The target was the DUF4351 domain-containing protein from Thiohalocapsa marina.

Target sequence (residues cited without a prefix): MTGFVARFTEQGRQQGETHLVLRQLNRRLGSVPDAYRQRIESLLVEQIETLGEDLLDFTGPADLEAWLARH

Starting antibody Fv (heavy chain H: and light chain L:, each numbered sequentially): VH: EVQLVQSGAEVKKPGSSVKVSCKASGYKFNPYVIHWVRQAPGQSLEWIGYIFTLLGVTDYNQKFKNRATLTVDNPTNTAYMELSSLRSEDTAFYYCVNSGETLHYWGQGTLVTVSS VL: DIQLTQSPSTLSASVGDRVTITCRASESISDNLINGLTWFQQKPGKAPKLLMYATDKLASGVPSRFSGSGSGTEFTLTISSLQPDDFATYYCQQSDFVRISFGQGTKVEVK

Predicted starting complex, target first:
């Protein structure tokens, strides 16, 4: 696999993970405000994956705000 | 234990503005989501909008979007709702509500009377 | 935004009656942990009091004669045996993250 194909595959994986995390947030909490959606779409892959784990413990919208303030 | 204490009743003229305060006390609710809800005498509950206290993100019921402004002063743990261009139809009890996991903690309400 | 319509608007009942209040949503309400249907009880001159949350969970201190159920667009609050303390106005409420709406209320009054 060339570096081009690996980079393309990594970008696709990042976009898929971000989409999944946003869907999970919407399912747990409801429609995320656009300002927070934009913040989440700009996260690094490692941060997106951390959010994906942490959101399992969210009990309300304020938990997302606190998470974003720390990251 | 969370308590929400609101400012006292106000009498206002049409066309003026009102600013209602809501002071939170309680050592486990930081950050908050604060909602503002009103109820005209004998009428249904009406949602005005919300504010996230930490990052300051707001949104409003479309009915109030051009007249309502929600703010917080984090050092004093106080939220504010300002409603401008008051009309007689704005006569109501105004409530702040802390939305932790649920809309569990309501302020005592502030009667705003708009009379010509 | 989701509109909530309660029925009936007014309900006359006697102590001991089984009372059912319906809340209908204009769109399906997500079955998520926090944004299920909420019920409030309000007595004259007082702020609303949380009664039920997440569709079927009792708030702290609420008697077990209250129960909630429903999914999608139709939800109910049931009082299995009405008590004198239960004459009040009841509101349903939904939230979508932090955007909320209320039903117009159902007044339960003495027959």
């Amino acid at each position: 696999m060339t570096g081009f194909v690996a980079r393309f595959t990594e970008q696709g994986r990042q976009q898929g993970e971000t989409h999944l995390v946003l869907r999970q947030l919407n399912r747990r909490l409801g429609s995320v405000p656009d300002a927070y959606r934009q913040r989440i779409e700009s996260l690094l892959v490692e941060q997106i994956e951390t959010l994906g784990e942490d959101l399992l413990d969210f009990t309300g919208p304020a938990d997302l705000e606190a998470w974003l303030a720390r990251h | 234990e969370v308590q929400l204490v609101q400012s006292g009743a106000e009498v206002k003229k049409p066309g003026s503005s009102v600013k209602v305060s809501c002071k939170a006390s309680g050592y486990k609710f930081n950050p908050y989501v604060i909602h503002w809800v009103r109820q005209a005498p004998g009428q249904s509950l009406e949602w005005i909008g919300y504010i996230f206290t930490l990052l300051g993100v707001t949104d409003y019921n479309q009915k109030f979007k051009n007249r309502a402004t929600l703010t917080v002063d984090n050092p004093t743990n106080t939220a504010y709702m300002e409603l401008s261009s008051l009309r007689s139809e704005d006569t109501a009890f105004y409530y702040c509500v802390n939305s932790g996991e649920t809309l569990h903690y309501w302020g005592q309400g502030t009667l705003v009377t708009v009379s010509s | 935004d989701i509109q909530l319509t309660q029925s009936p608007s007014t309900l006359s009942a006697s102590v001991g009656d089984r009372v059912t209040i319906t809340c209908r949503a204009s769109e399906s309400i997500s079955d998520n942990l926090i944004n299920g249907l909420t019920w409030f009880q309000q007595k004259p001159g007082k702020a609303p009091k949380l009664l039920m949350y997440a569709t079927d969970k009792l708030a702290s201190g609420v008697p077990s004669r209250f129960s909630g159920s429903g999914s999608g667009t139709e939800f109910t609050l049931t009082i299995s045996s009405l008590q004198p303390d239960d004459f009040a106005t009841y509101y349903c409420q939904q939230s979508d993250f932090v955007r909320i709406s209320f039903g117009q209320g159902t007044k339960v009054e003495v027959k």

All structures and outcomes described here were predicted by computer, and none was tested experimentally.

The first mutant, L:V98F, changed a CDR-L3 valine that rested against Pro61 of the target. It was expected to be a weaker binder than the starting antibody, which remained the parent sequence. The mutant could not be placed on the target with confidence, possibly because a phenyl ring needed more room than the surface beside Pro61 allowed.

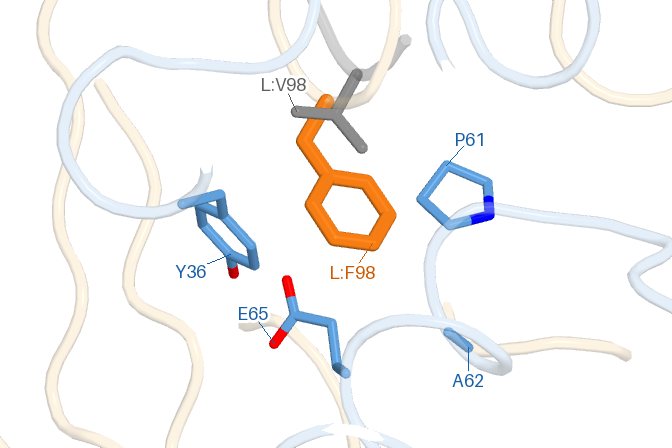
L:V98F near Tyr36, Pro61, Ala62 and Glu65, with the old side chain gray, the new one orange and target residues blue. Only one of the repeated predictions is pictured each time, with dashes for its possible hydrogen bonds; the discussion ignores those that don't recur across predictions.

In CDR-H2, H:F52Y added a hydroxyl to a ring that lay against Tyr36, Pro61 and Glu65. Predicted binding weakened, and the mutation was dropped. No reliable complex emerged. The hydroxyl may have been crowded, or shielded from water without finding a hydrogen-bond partner.

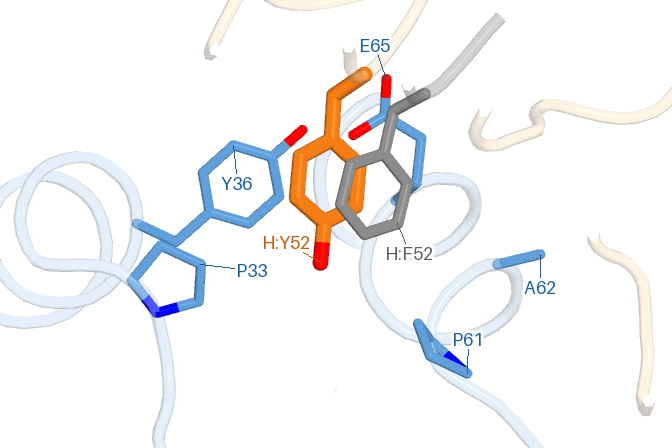
H:F52Y among target residues Tyr36, Pro61 and Glu65.

H:Y32N shortened a CDR-H1 residue that only grazed Glu65. This mutant was expected to be a stronger binder and became the parent sequence. The asparagine made faint contact with Ala62 and Glu65, too little to explain the gain, although the aromatic ring was evidently dispensable.

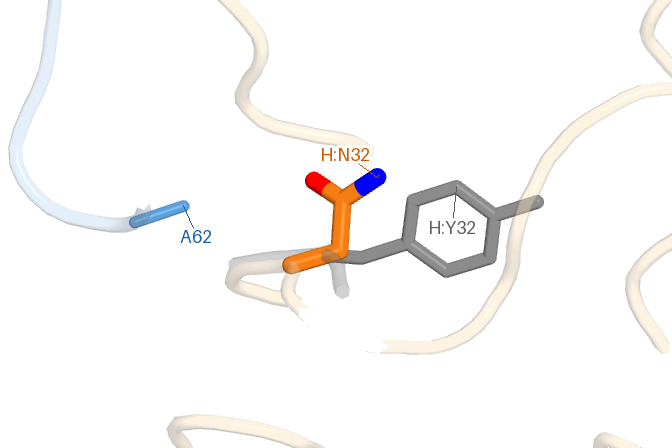
H:Y32N beside Ala62 of the target.

H:Y50R put a long, positively charged side chain in place of a CDR-H2 tyrosine that brushed Pro33. The prediction was for a much weaker binder, so the parent sequence stood. The mutant's position on the target was uncertain, and the loss of so marginal a contact did not account for the result.

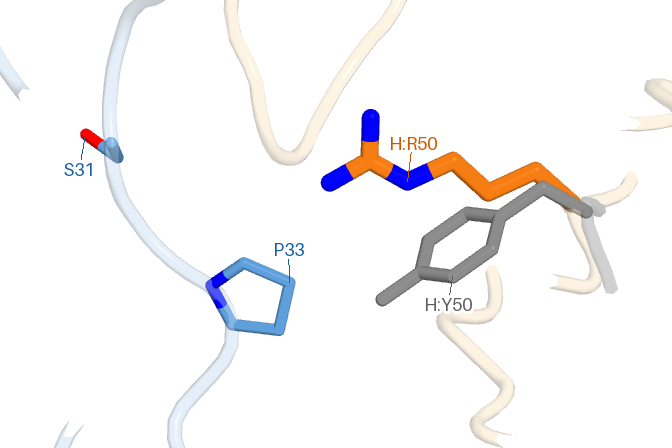
H:Y50R with target residues Ser31 and Pro33.

H:Y50W/H:T53R/L:N32H/L:D96T altered both chains. H:Tyr50 had lightly touched Pro33, as H:Thr53 had Glu65 and L:Asn32 had Arg27 and Arg28, while L:Asp96 lay against Ser31 and hydrogen-bonded to its backbone and side chain. The combination was expected to bind far more weakly and was discarded. It gave no dependable binding geometry. Disruption of the Ser31 bonds was plausible, but could not be separated from the other changes.

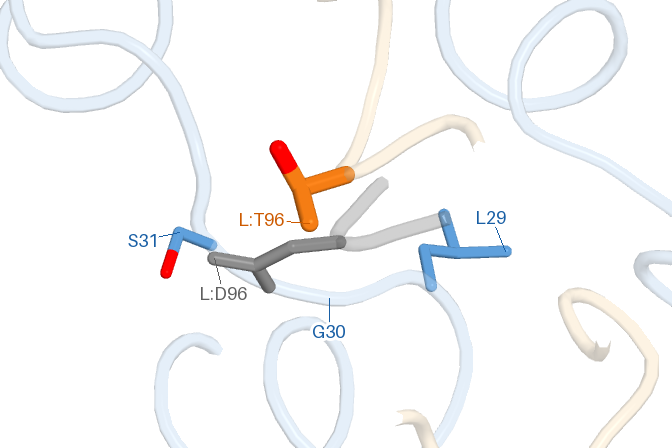
L:D96T next to Leu29, Gly30 and Ser31 of the target.

H:L55D replaced a CDR-H2 leucine that contacted Tyr36 and Glu65 and made a backbone hydrogen bond to the latter. A much weaker binder was predicted, and the leucine stayed. The new contacts could not be assigned reliably. Aspartate probably removed useful nonpolar surface while bringing a negative charge close to that of Glu65.

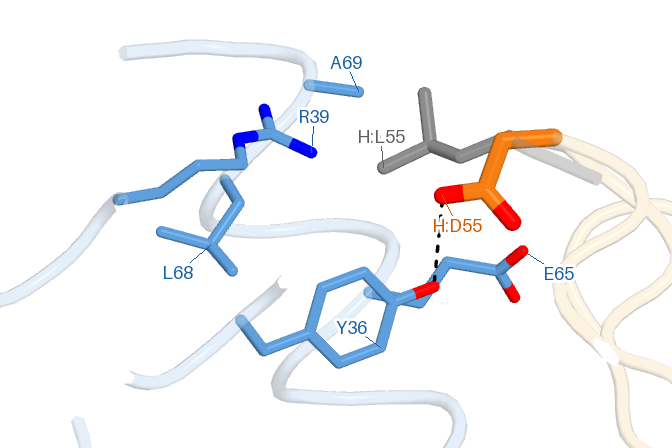
H:L55D near target residues Tyr36, Arg39 and Glu65.

In H:P31V/L:I34K/L:D96E/L:F97H, the original proline touched Ala66, the isoleucine met Leu29 and Thr59, and the aspartate bonded to Ser31. L:Phe97 in CDR-L3 nestled against Leu29 through Pro33, Pro61 and Leu64, and shared a main-chain hydrogen bond with Leu29. Expected binding fell sharply, and none of the mutations was kept. No convincing complex formed. Polar side chains at two hydrophobic contacts may have contributed, though their effects were not isolated.

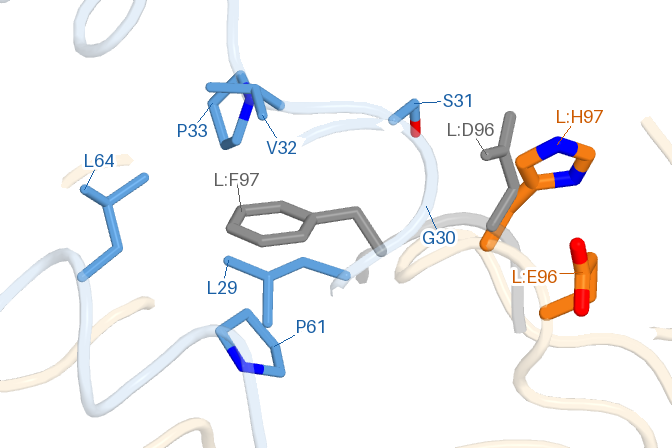
L:F97H/L:D96E with target residues Leu29 through Pro33, Pro61 and Leu64.

H:L54H exchanged a CDR-H2 leucine that leaned on Glu65 and Ala69 and hydrogen-bonded to Glu65 through its backbone. The mutant was expected to be a far weaker binder and was set aside. Histidine retained the same contacts, so these did not explain the decline. A polar ring may simply have suited this helical surface less well than an aliphatic chain.

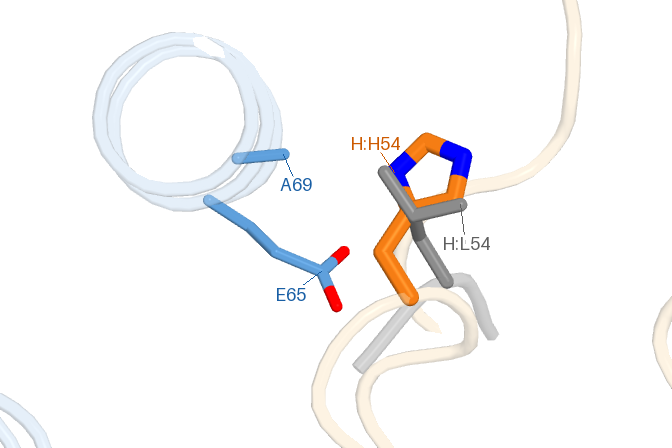
H:L54H beside the target's Glu65 and Ala69.

L:D96E was then tested alone, lengthening the CDR-L3 side chain that hydrogen-bonded to Ser31. Binding was predicted to be much weaker, and aspartate was retained. The antibody had no well-defined placement. Since the charge was unchanged, the likely requirement was reach: an extra methylene could carry the carboxylate out of register with the serine.

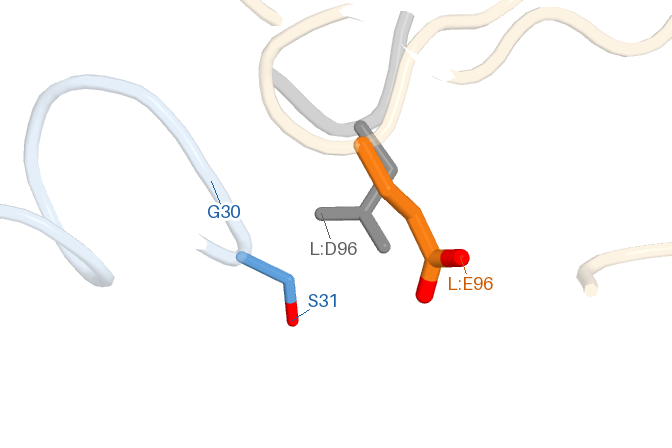
L:D96E at target residues Gly30 and Ser31.

H:F52W enlarged the ring that sat against Tyr36, Pro61 and Glu65. Relative to the parent sequence, which was kept, a far weaker binder was expected. No trustworthy arrangement was found, suggesting that the indole was too bulky for the space between these helical residues.

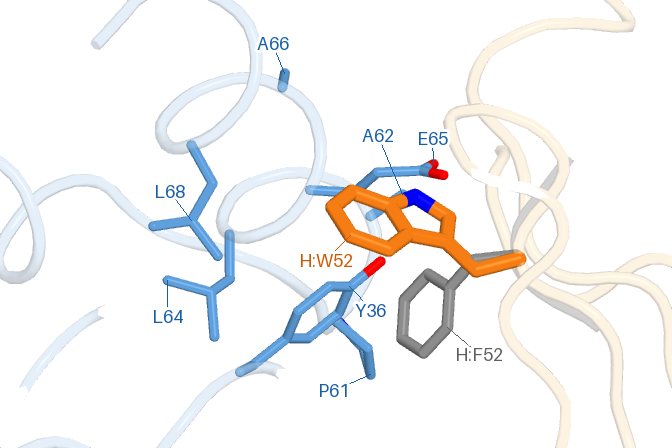
H:F52W overlaid on the parent's pose, near Tyr36, Pro61 and Glu65.

H:F52I offered the same three target residues a branched aliphatic side chain instead of phenylalanine. This too was predicted to bind much more weakly and was rejected. Its binding mode was unresolved. Together with the tyrosine and tryptophan mutants, it implied that hydrophobicity was insufficient and that the site favored the size and flat shape of a plain phenyl ring.

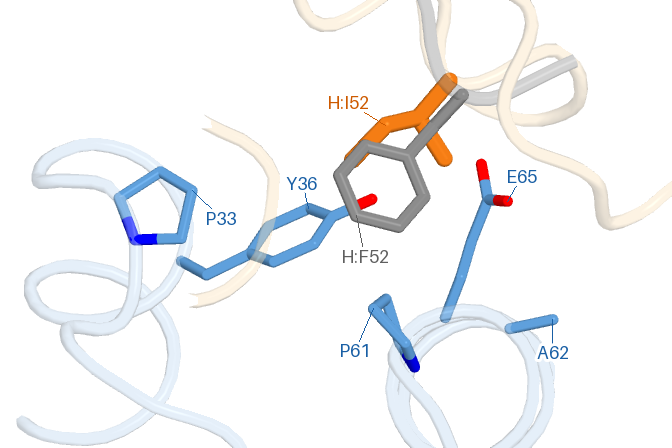
H:F52I with the target's Pro33, Tyr36, Pro61 and Glu65.

H:H104Y/L:L33V/L:V98A/L:I100L involved mostly peripheral residues. H:His104 in CDR-H3 and L:Ile100 in CDR-L3 had no persistent target contact, L:Leu33 in CDR-L1 skimmed Arg28, and L:Val98 rested on Pro61. The mutant was expected to be a stronger binder, and all four mutations entered the parent sequence. L:Ala98 touched Pro61 only lightly, and the other three made no lasting contact. Elsewhere, H:Phe52 gained Ala62 and L:Phe97 gained Tyr36, while L:Asp96 lost its packing against Ser31 but kept its hydrogen bonds. The two rings may have settled more closely, though no single mutation could be credited.

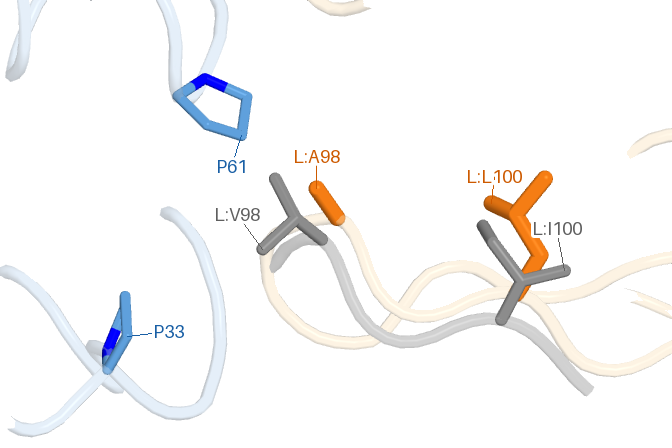
L:V98A/L:I100L near target residues Pro33 and Pro61.

H:L54K/H:L55N/L:N32E/L:I34W replaced the leucines that together covered Tyr36, Glu65 and Ala69. In CDR-L1, it also changed the asparagine that bonded to the Arg27 backbone and touched Arg28, and the isoleucine lying against Arg28 and Thr59. Predicted affinity dropped steeply, leaving the parent sequence unchanged. The complex could not be modelled with confidence. Lost nonpolar packing in one loop and added bulk in the other were both possible causes.

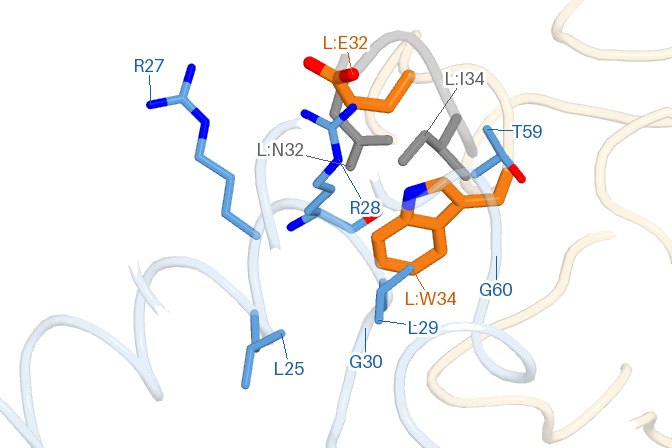
L:I34W/L:N32E superimposed on the parent's pose, beside Arg27, Arg28 and Thr59.

H:T102H changed a CDR-H3 residue with no consistent target contact. The mutant was expected to bind about as well as the parent sequence and was not adopted. Histidine likewise found no steady partner, which probably explained the indifference.

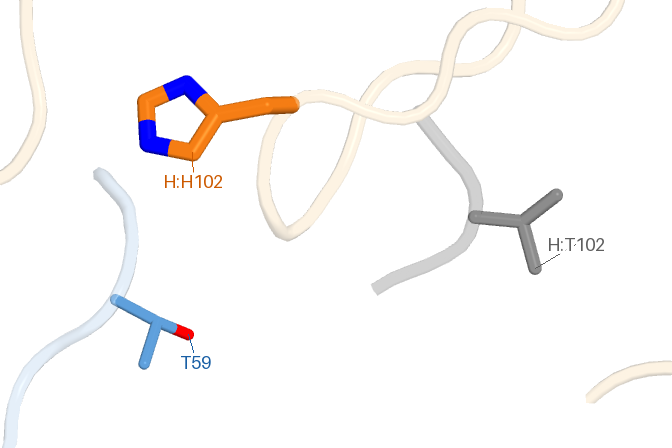
H:T102H near Thr59, with the parent antibody laid onto the mutant's pose.

H:Y50E/H:T53A/H:L55I/L:F97G altered the tyrosine and threonine that grazed Pro33 and Glu65, respectively, and the leucine on Tyr36 and Glu65. It also removed the ring spanning Leu29 through Pro33, Tyr36, Pro61 and Leu64. A much weaker binder was expected, and the set was abandoned. No credible placement remained. Glycine would have left that broad patch uncovered, although the other mutations might have shared responsibility.

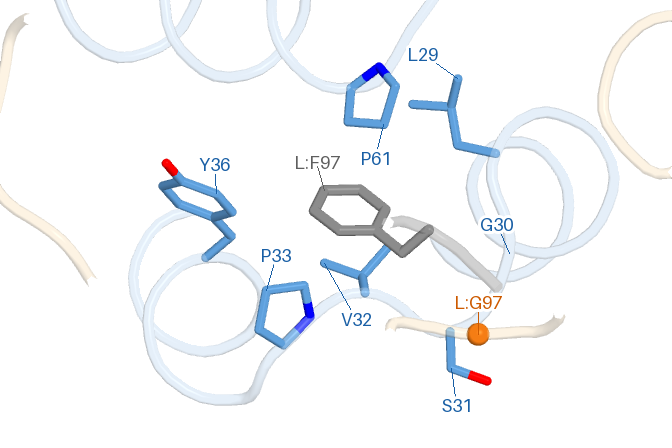
L:F97G overlaid on the parent's pose, with Leu29 through Pro33, Tyr36 and Pro61.

H:Y50R was tried again, now in the parent sequence carrying H:H104Y/L:L33V/L:V98A/L:I100L, where the tyrosine still just reached Pro33. This time the mutant was expected to be a stronger binder, and it was carried forward. Arginine made no stable target contact, but other contacts shifted. H:Leu54 gave up Glu65 and Ala69, including its hydrogen bond, for Ala66, while H:Val57 met Glu65 and H:Glu101 met Thr59. The benefit therefore seemed indirect and dependent on the four intervening mutations, which may have let the loops accommodate arginine.

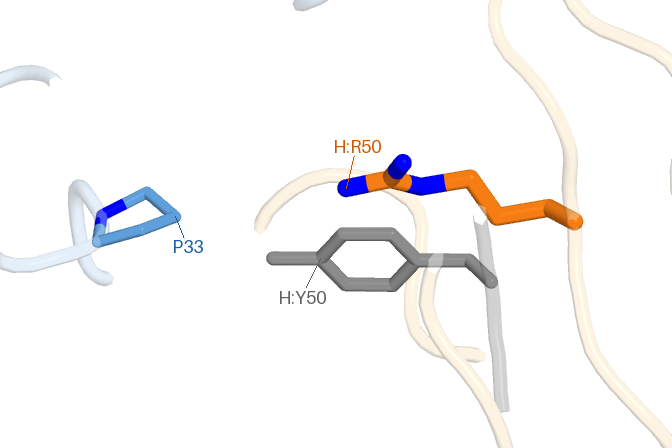
H:Y50R beside the target's Pro33.

H:L54I/L:I34V/L:D96P/L:F97I changed the leucine now on Ala66, the isoleucine on Arg28, Thr59 and Gly60, the aspartate bonded to Ser31, and the phenylalanine bridging the Leu29 to Pro33 stretch and nearby helices. The mutant was predicted to be a far weaker binder and was not kept. Its contacts were indeterminate. Proline could not reproduce the carboxylate's hydrogen bonds, and isoleucine probably covered less surface than the ring, but neither mutation was tested alone.

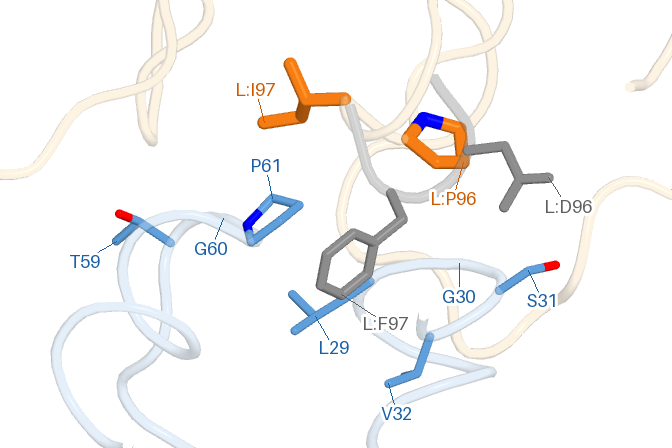
L:F97I/L:D96P placed on the parent's pose, near Leu29, Ser31, Val32 and Pro61.

The best design thus carried H:Y32N/H:Y50R/H:H104Y/L:L33V/L:V98A/L:I100L. It had a confidently predicted interface and was expected to be a much stronger binder than the starting antibody.

Final sequence: VH: EVQLVQSGAEVKKPGSSVKVSCKASGYKFNPNVIHWVRQAPGQSLEWIGRIFTLLGVTDYNQKFKNRATLTVDNPTNTAYMELSSLRSEDTAFYYCVNSGETLYYWGQGTLVTVSS VL: DIQLTQSPSTLSASVGDRVTITCRASESISDNVINGLTWFQQKPGKAPKLLMYATDKLASGVPSRFSGSGSGTEFTLTISSLQPDDFATYYCQQSDFARLSFGQGTKVEVK

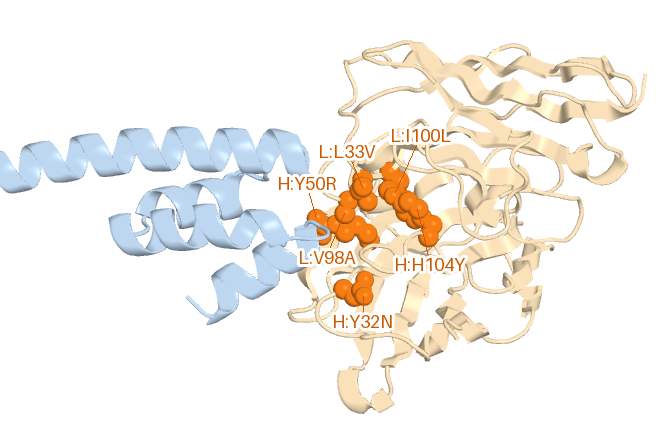
The final complex, with the target pale blue, the antibody pale orange and side chains differing from the start as orange spheres.

Overall, the predictions favored an interface built on two phenyl rings. L:Phe97 covered Leu29 through Pro33, Tyr36, Pro61 and Leu64, while H:Phe52 lay against Tyr36, Pro61, Ala62 and Glu65 and tolerated none of the replacements tried. They also favored the short carboxylate of L:Asp96 for bonding to Ser31, and nonpolar H:Leu54 and H:Leu55 against the helix bearing Glu65 and Ala66. L:Asn32, bonded to the Arg27 backbone, and L:Ile34, on Arg28, Thr59 and Gly60, supported this core, although like L:Phe97 they were changed only in combinations.

The changes to avoid, by these predictions, were polar or charged replacements for the two leucines, a longer acid in place of L:Asp96, and a bulky ring at L:98. The predicted gains came from leaving the central residues intact and varying those with little or no target contact, where the value of a mutation such as H:Y50R depended on the surrounding sequence.